# Shaping an antibody against a response regulatory domain

A phenylalanine sits on a helix of our target, a response regulatory domain-containing protein from Hyphomicrobiales, with lysines beside it and aliphatic side chains about two turns away.

Target sequence: MALILLIEDTVLVRITLRKFLEKAGHEVVDCAGGIEGLRLFSGQRFDLVVTDLWMQAGDGLDFIRSARSADSGIPILAITGGDPRSPLSTSAEAARGVGASDVVMKPVTKAALVAAVSHLLANASTQSLAKGDCIGV

Starting antibody Fv: VH: EVQLVESGGGLVKPGGSLRLSCAASGYTSDESVFHWVRQAPGKGLEWIGYIELKSGKKHYNEKFKTRFTISVDKAKNSAYLQMNSLRAEDTAVYYCTRLEDTDNTFKYWGQGTLVTVSS VL: DIQMTQSPSSLSASVGDRVTITCRASEDIYAFLAWYQQKPGKVPKLLIYDDYKLATGVPSRFSGTGSGTDYTLTISSLQPEDVATYFCQQASSDSTTFGQGTKLEIK

Predicted starting complex, target first:
Amino acid sequence: MALILLIEDTVLVRITLRKFLEKAGHEVVDCAGGIEGLRLFSGQRFDLVVTDLWMQAGDGLDFIRSARSADSGIPILAITGGDPRSPLSTSAEAARGVGASDVVMKPVTKAALVAAVSHLLANASTQSLAKGDCIGV
Amino acid sequence: EVQLVESGGGLVKPGGSLRLSCAASGYTSDESVFHWVRQAPGKGLEWIGYIELKSGKKHYNEKFKTRFTISVDKAKNSAYLQMNSLRAEDTAVYYCTRLEDTDNTFKYWGQGTLVTVSS
Amino acid sequence: DIQMTQSPSSLSASVGDRVTITCRASEDIYAFLAWYQQKPGKVPKLLIYDDYKLATGVPSRFSGTGSGTDYTLTISSLQPEDVATYFCQQASSDSTTFGQGTKLEIK
């Protein structure tokens, strides 16, 4: 179980993604834009962030850049559009360049979202153990 | 209490166009989402698409994407369905609906407006 | 694209009977399912959302259950005012789909 910050400005998508994460056993705090996302991120500790890249009230890239500047280790999962008007490979490269840990393409299935979240949470635990030199304790 | 009133239905020849309107009254939130749903006589419900009132974000059932356009007027608290290249199979009652704020389900329905496409 | 298949397409039952209507999705919809009632000449009315939650003002004789791809609407004791067509709706994505409907009549 993890505490997840979800940032998605499309109402139907946000409700769906929240429900996918909650049914996977996570707690979710959600919001509609990167500005509110940064306020929430600064106000409490999260285990993982899921953020859309294209948002009207605060660019997802700006959120990722600011959040990574504040916390070098938190897993950040970016979601990028399957909209034919947006170059998917360019958006994914931009997200990783500003500090996203992984990228999932829209339309987001439950399987893809839950797998990516589980993978990132597992990697964060492994990196924490390696840094703490706790192997064999 | 939210109320929805559709208008603009009527008789039109194949190949014609119609613009349907949906006026909302009562309390609405910044995250209001308008949906269009249709029902052919004696048939089931068919989702057409949605538009968010504040942002103008929209999404269509692929079946209608090339012929139908959804729009909003924030000042009038209204949504519109522009239908082009109409065909006989587009004959239906057209409903405007709105979600519960926390669920993707249709709580508020208008009375519907009948569109008849006939030579 | 998630397809919703209802069964039966029509049903006749007596007042007081237990009635069940089923809805099958082409893929897992994670209990994001709603049921609607449409009485003759009326607009659709939301009955149940999130598989089991009753909408405001819906009598307790209506209930929903299911998981994965298979969902059931139950009327525990059919009343004359329950004559209607019933639709399911999947609400698990940014697009939505209705079942074909089940027409319920009284014998």

Binder residues carry H: for the heavy chain or L: for the light chain, and target residues have no prefix. Numbering runs sequentially along each chain. All structures and binding changes here are computational predictions, not experimental observations.

The phenylalanine, Phe20, initially lies against L:Tyr30 and L:Phe32, while neighbouring Lys19 pairs with H:Asp103 and L:Asp50. The heavy chain covers Val11 and Leu12 at the start of the helix and forms salt bridges to Asp9 and Arg14. Each variant is made from, and compared with, the best design so far, called the parent.

## H:S55R

H:S55R, in CDR-H2, gives a predicted gain and is carried forward. The serine only grazes the loop residue Gln56, whereas the arginine hydrogen-bonds to it through its own backbone. Elsewhere, the H:Thr102 backbone bonds to Arg18 and L:Asp94 meets Leu12. These additions may outweigh the cost of bringing a positive charge near Arg14.

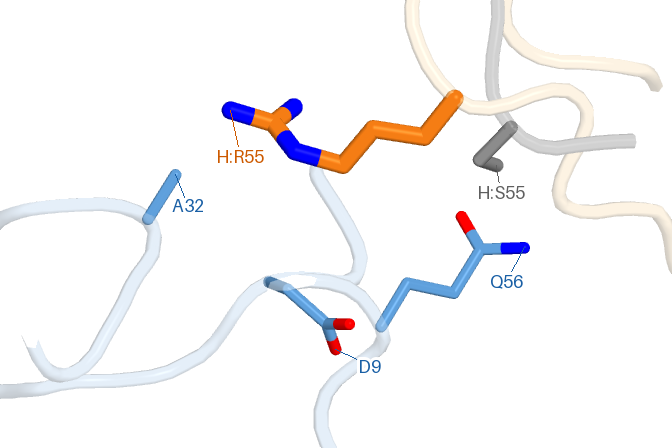
H:S55R near Asp9, Ala32 and Gln56, with the old side chain gray, the new one orange and target residues blue. These views use one predicted model apiece and draw its polar contacts as dashes; a bond that most other predictions lack is treated as absent in the text.

## L:S92D

L:S92D, in CDR-L3, is predicted to be very harmful and is dropped. The serine lightly brushes Thr16 and Phe20, but with aspartate the model cannot place the binder reliably. A plausible reason is that a charge is costly to bury beside an aromatic ring.

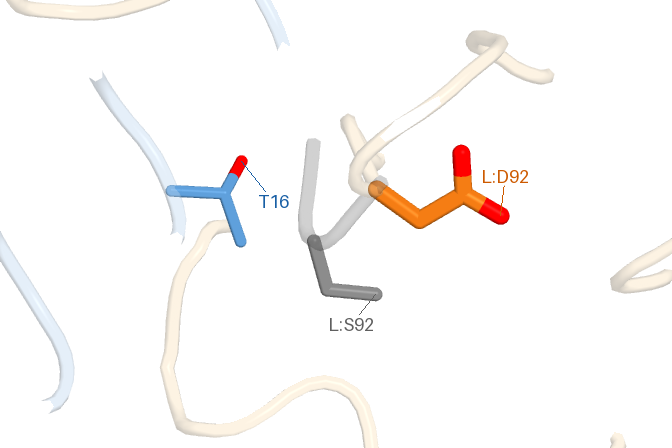
L:S92D beside Thr16.

## H:E52D

H:E52D, in CDR-H2, underperforms in silico, so glutamate stays. Glutamate rests against Val11 and hydrogen-bonds to that residue's backbone. Aspartate keeps no lasting contact, and H:Val33 and L:Asp94 both lose Leu12. Since the charge is unchanged, reach is the likely issue: aspartate is one methylene shorter.

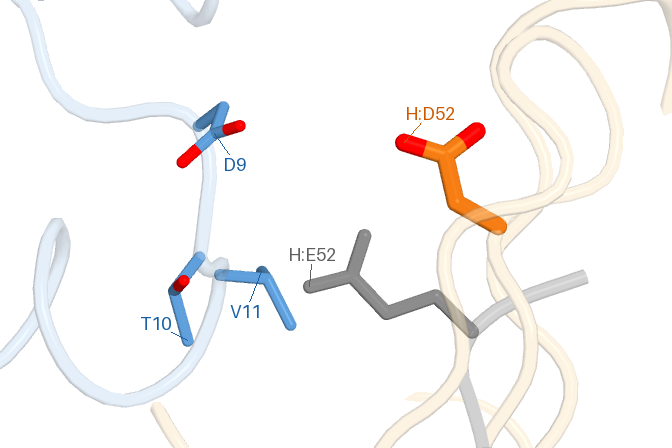
H:E52D with Asp9, Thr10 and Val11.

## L:F32R

L:F32R, in CDR-L1, brings a large predicted loss and is discarded. The parent's ring lies against Lys19, Phe20 and Lys23, while the variant has no dependable pose. Lysines offer hydrocarbon stems for a ring to rest on, but their positive tips would probably repel arginine.

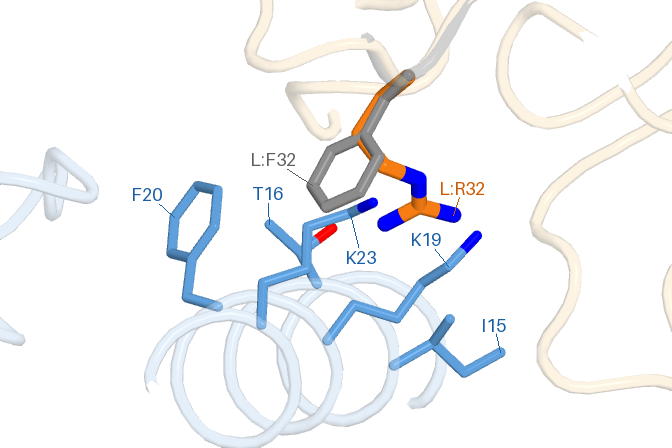
L:F32R laid onto the parent's pose, with Ile15, Thr16, Lys19, Phe20 and Lys23.

## H:E31D/L:S92L

H:E31D/L:S92L outperforms the parent in silico and replaces it. In CDR-H1, the shorter acid keeps the salt bridge to Arg14 and adds packing on Val11. Where serine made only glancing contact, L:Leu92 sits against Phe20 and bonds through its backbone to Thr16. L:Phe32 also gains Thr16, although L:Asp94 loses Val13. Leucine seems a better neighbour for Phe20 than the aspartate tried earlier, but neither mutation can be credited alone.

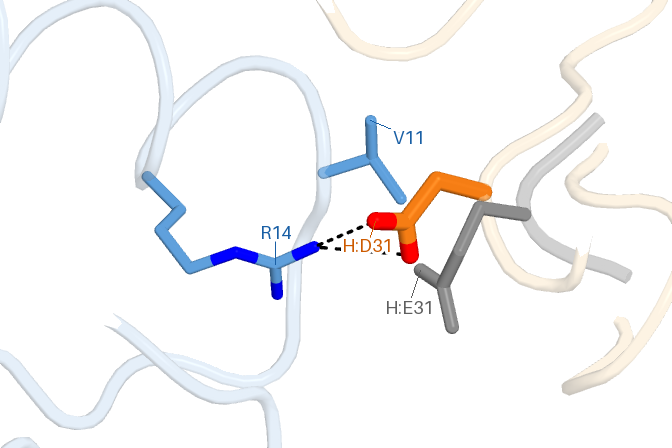
H:E31D beside Val11 and Arg14.

## H:D31F

H:D31F is expected to hurt, and the aspartate is retained. Its salt bridge to Arg14 and packing against Val11 give way to a ring that hardly reaches either. Both acids tried here pair with Arg14, suggesting that charge matters more than hydrophobic bulk.

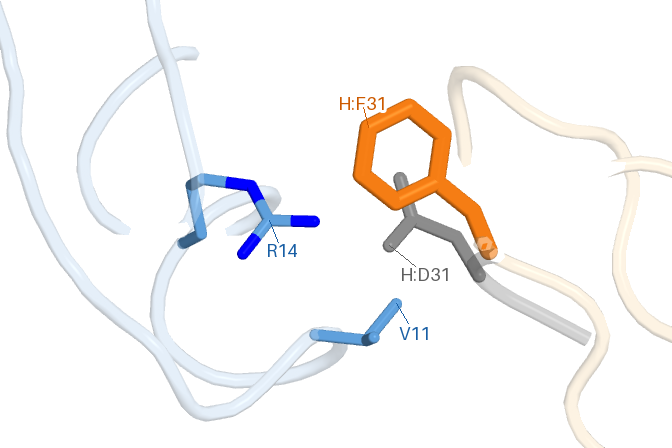
H:D31F beside Val11 and Arg14.

## L:F32L/L:D50Q

With L:F32L/L:D50Q the predicted loss is large, and the parent stands. No trustworthy complex emerges. The mutations remove both the ring spanning Thr16, Lys19 and Phe20 and the CDR-L2 charge that pairs with Lys19, so either could be responsible.

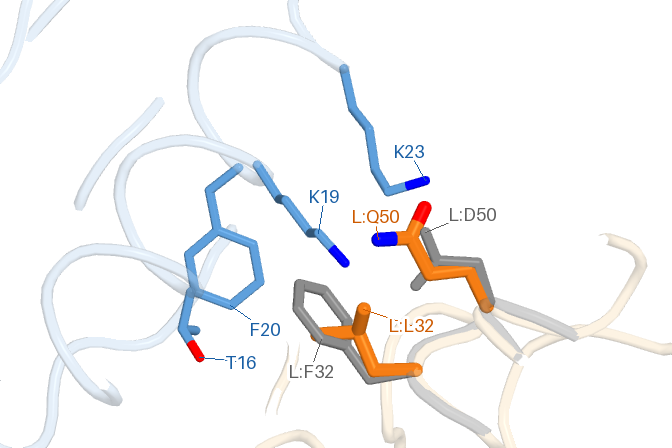
L:F32L/L:D50Q laid onto the parent's pose, with Thr16, Lys19, Phe20 and Lys23.

## H:H35M/L:A91H

H:H35M/L:A91H underperforms severely in silico and is set aside. In the parent, H:His35 of CDR-H1 just reaches Leu12, and L:Ala91 of CDR-L3 just reaches Thr16. The variant's pose is uncertain, and such faint contacts do not explain the result. Crowding or altered support of the binding loops is possible.

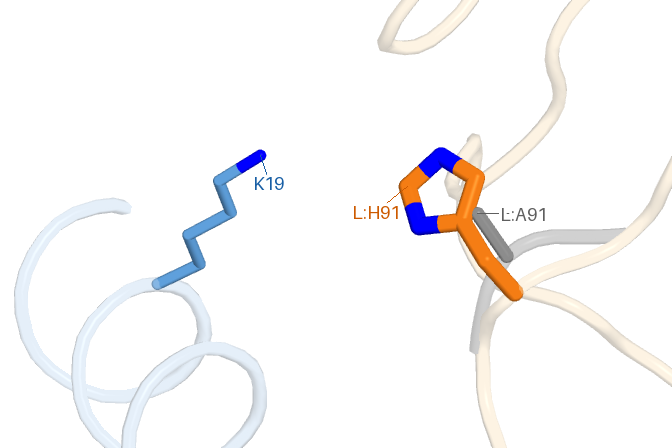
L:A91H laid onto the parent's pose, near Lys19.

## H:Y50F/H:R55K

H:Y50F/H:R55K is predicted to be strongly harmful, so neither CDR-H2 mutation is kept. The parent's tyrosine covers Leu12 and its arginine backbone bonds to Gln56, but the variant cannot be positioned with confidence. Phenylalanine and lysine could in principle preserve both contacts, which leaves the cause unclear. Chemical similarity does not guarantee a harmless substitution.

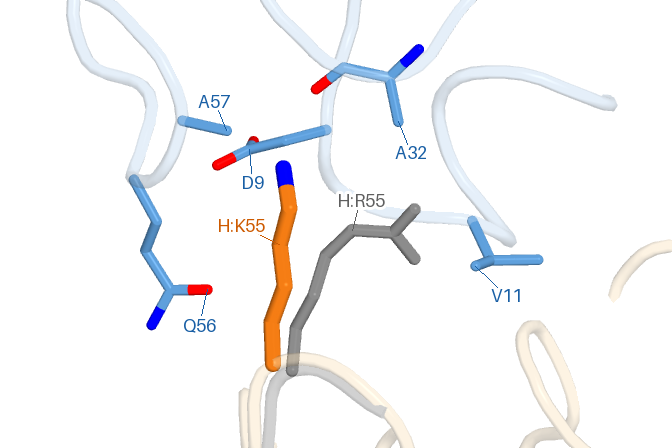
H:R55K laid onto the parent's pose, near Asp9, Val11, Ala32 and Gln56.

## H:D103N/L:D94S

A large predicted loss follows H:D103N/L:D94S, which is also dropped. In the parent, H:Asp103 of CDR-H3 pairs with Lys19 and L:Asp94 of CDR-L3 touches Leu12. With both acids neutralized, the model finds no convincing arrangement. Losing a partner for Lys19 is a reasonable suspect, though the two effects cannot be separated.

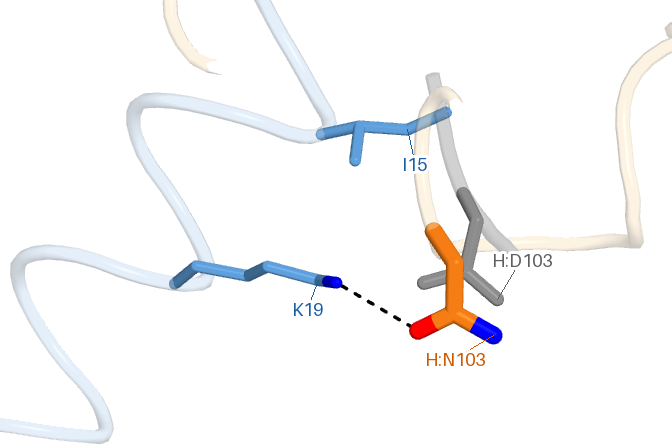
H:D103N with Ile15 and Lys19.

## L:F32T

L:F32T is expected to hurt badly, so phenylalanine remains. Threonine merely skims Phe20, where the ring covers Thr16, Lys19 and Phe20 together. New contacts between H:Arg55 and Asp9 apparently do not compensate. Taken with the arginine and leucine variants, this suggests that the position needs a broad aromatic face.

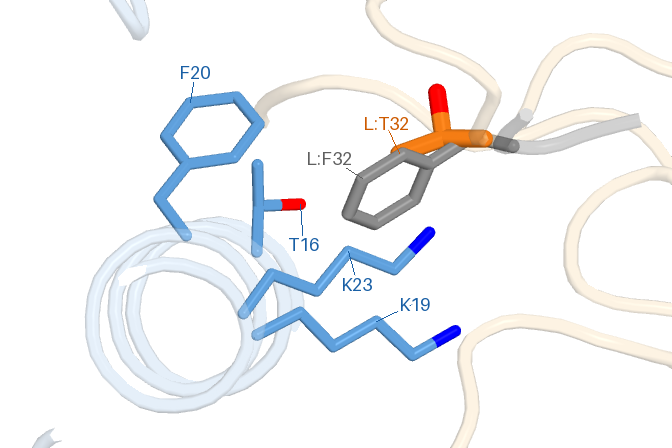
L:F32T with Thr16, Lys19, Phe20 and Lys23.

## L:D50S

L:D50S greatly underperforms in silico and is not adopted. Serine cannot reproduce the aspartate's salt bridge to Lys19, and the modelled complex becomes unreliable. This mutation isolates the position and suggests that H:Asp103 is not enough as the lysine's only acidic partner.

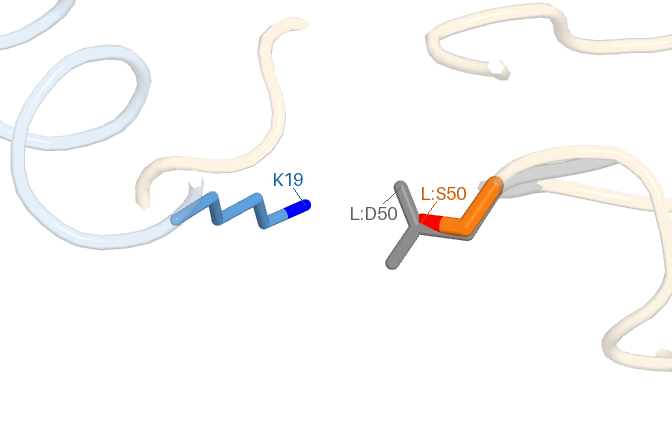
L:D50S laid onto the parent's pose, beside Lys19.

## H:Y50G/H:R55G

H:Y50G/H:R55G produces a predicted loss, leaving the parent in place. H:Gly50 gives up the tyrosine's hold on Leu12, and at H:Gly55 the bond to Gln56 fades to a light touch. H:Val33 also loses Leu12, and the salt bridge from H:Lys57 to Asp9 breaks.

Meanwhile, H:Glu52 picks up Thr10 and the Leu12 backbone, and H:His59 meets Leu12. This rearrangement may soften the loss, but it does not fully explain why two glycines fare better than H:Y50F/H:R55K.

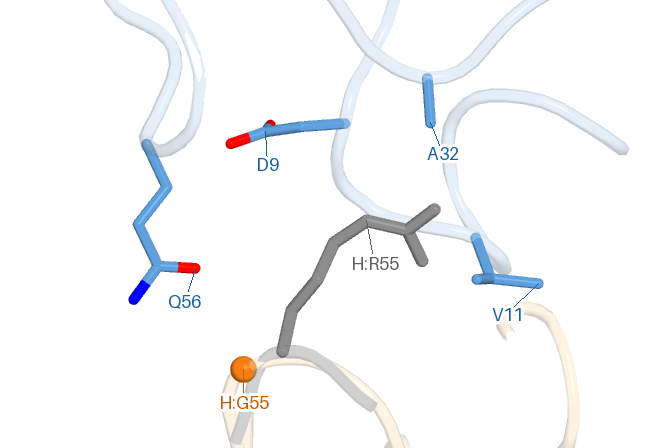
H:R55G with Asp9, Val11, Ala32 and Gln56.

## L:S93F

L:S93F, in CDR-L3, is predicted to be helpful, and this variant becomes the parent. The serine has no stable contact. Phenylalanine nestles against Val13, Thr16 and Phe20 on the helix and Val108 in a loop, and its backbone bonds to Thr16.

L:Tyr30 gains a bond from its backbone to Lys23, and L:Asp94 regains Val13. In exchange, H:Val33 loses Leu12, while H:Asn104 loses Ile15 and its bond to the Leu12 backbone. Covering a largely nonpolar patch probably more than pays for these losses.

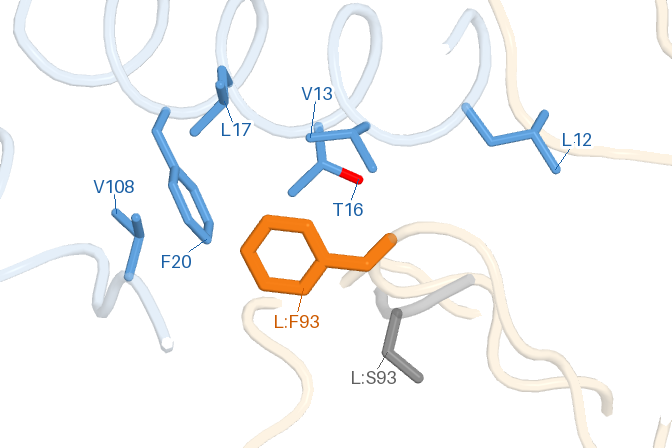
L:S93F among Leu12, Val13, Thr16, Leu17, Phe20 and Val108.

## H:Y50D

H:Y50D is expected to hurt and is not carried forward. Tyrosine lies against Leu12, which aspartate scarcely reaches. H:Asn104 recovers its contacts with Ile15 and the Leu12 backbone, and L:Phe93 adds Leu17, but H:Lys57 loses its packing on Asp9. A small charged group is presumably poor cover for a leucine.

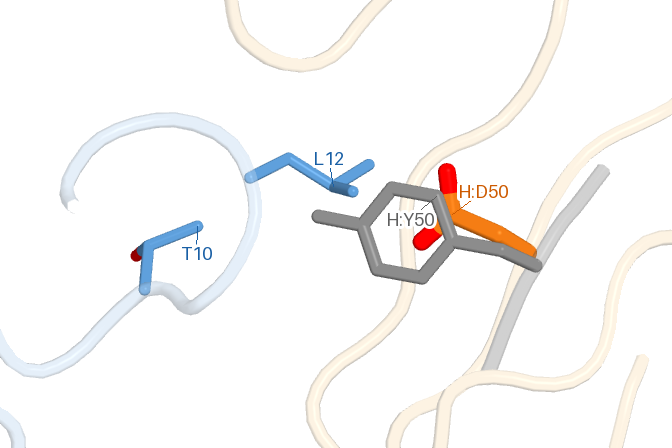
H:Y50D near Thr10 and Leu12.

## H:K57L/L:F93H

For H:K57L/L:F93H the predicted loss is severe, and both mutations are discarded. The binder's placement becomes doubtful. In CDR-H2, leucine removes a lysine that lies along Asp9 and Thr10 and pairs with the former. Histidine offers a more polar ring to the patch around Val13, Phe20 and Val108. Either change, or both, could account for the result.

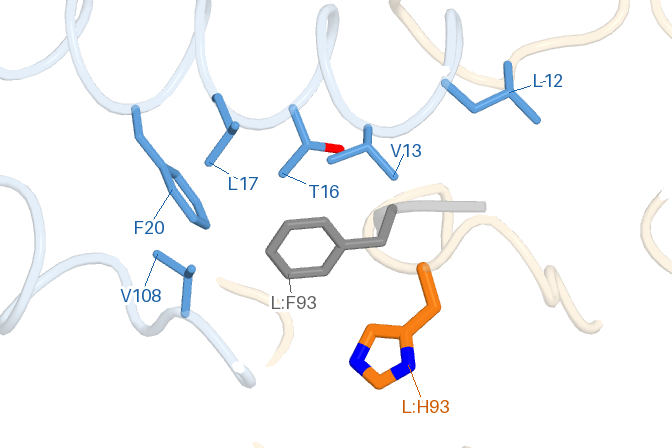
L:F93H laid onto the parent's pose, among Val13, Thr16, Phe20 and Val108.

## L:Y30H

L:Y30H, in CDR-L1, is predicted to be harmless but brings no clear gain, so the parent is kept. Histidine preserves the packing against Phe20 and Lys110 but lacks the backbone-mediated bond to Lys23. H:Asn104 gains contact with Ile15 and hydrogen bonds to Thr16 and the Leu12 backbone. These changes may roughly cancel.

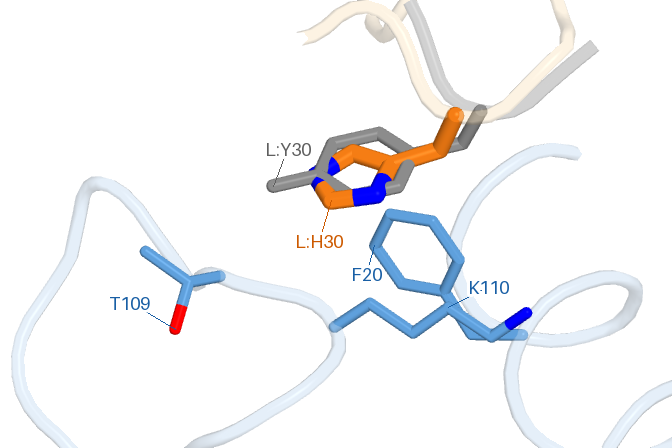
L:Y30H with Phe20, Thr109 and Lys110.

## The resulting design

The best design carries H:E31D/H:S55R/L:S92L/L:S93F. It far outperforms the starting Fv in silico, and its interface is modelled with confidence.

Final sequence: VH: EVQLVESGGGLVKPGGSLRLSCAASGYTSDDSVFHWVRQAPGKGLEWIGYIELKRGKKHYNEKFKTRFTISVDKAKNSAYLQMNSLRAEDTAVYYCTRLEDTDNTFKYWGQGTLVTVSS VL: DIQMTQSPSSLSASVGDRVTITCRASEDIYAFLAWYQQKPGKVPKLLIYDDYKLATGVPSRFSGTGSGTDYTLTISSLQPEDVATYFCQQALFDSTTFGQGTKLEIK

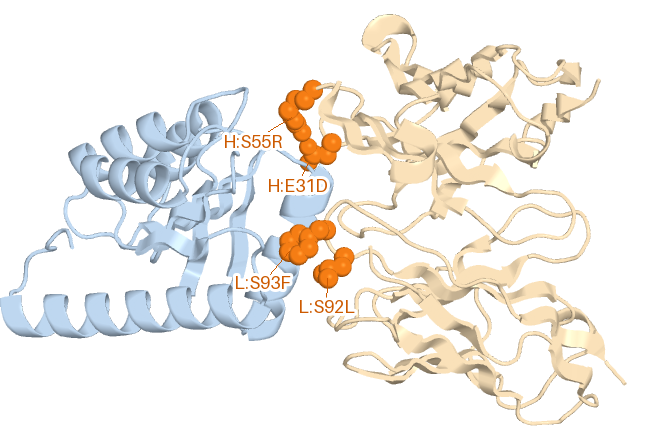
The final complex, with the target pale blue, the binder pale orange and side chains that differ from the start as orange spheres.

## What this target wants

Around Phe20, the predictions favor aromatic and aliphatic side chains. L:Phe32 spans Thr16, Lys19 and Phe20, while L:Phe93 extends the coverage to Val13 and Val108. Single mutations support both. L:Leu92 adds packing, though it is tested only as part of a pair, and position L:30 accepts either tyrosine or histidine.

Around that nonpolar surface, they favor complementary charges: L:Asp50 and H:Asp103 for Lys19, an acid at H:31 for Arg14, and H:Lys57 for Asp9. The evidence is most direct for L:50 and H:31.

At the start of the helix, they favor tyrosine at H:50 over Leu12 and a glutamate at H:52 long enough to reach the Val11 backbone. Arginine is preferred at H:55 despite nearby Arg14, and in the final model it hydrogen-bonds to the Asp9 backbone.

The predictions argue against replacing the ring at L:32, placing an acid at L:92 or H:50, shortening H:Glu52, or neutralizing the salt-bridge partners. They also call for caution with substitutions that look conservative and with residues that hardly contact the target, such as H:His35 and L:Ala91.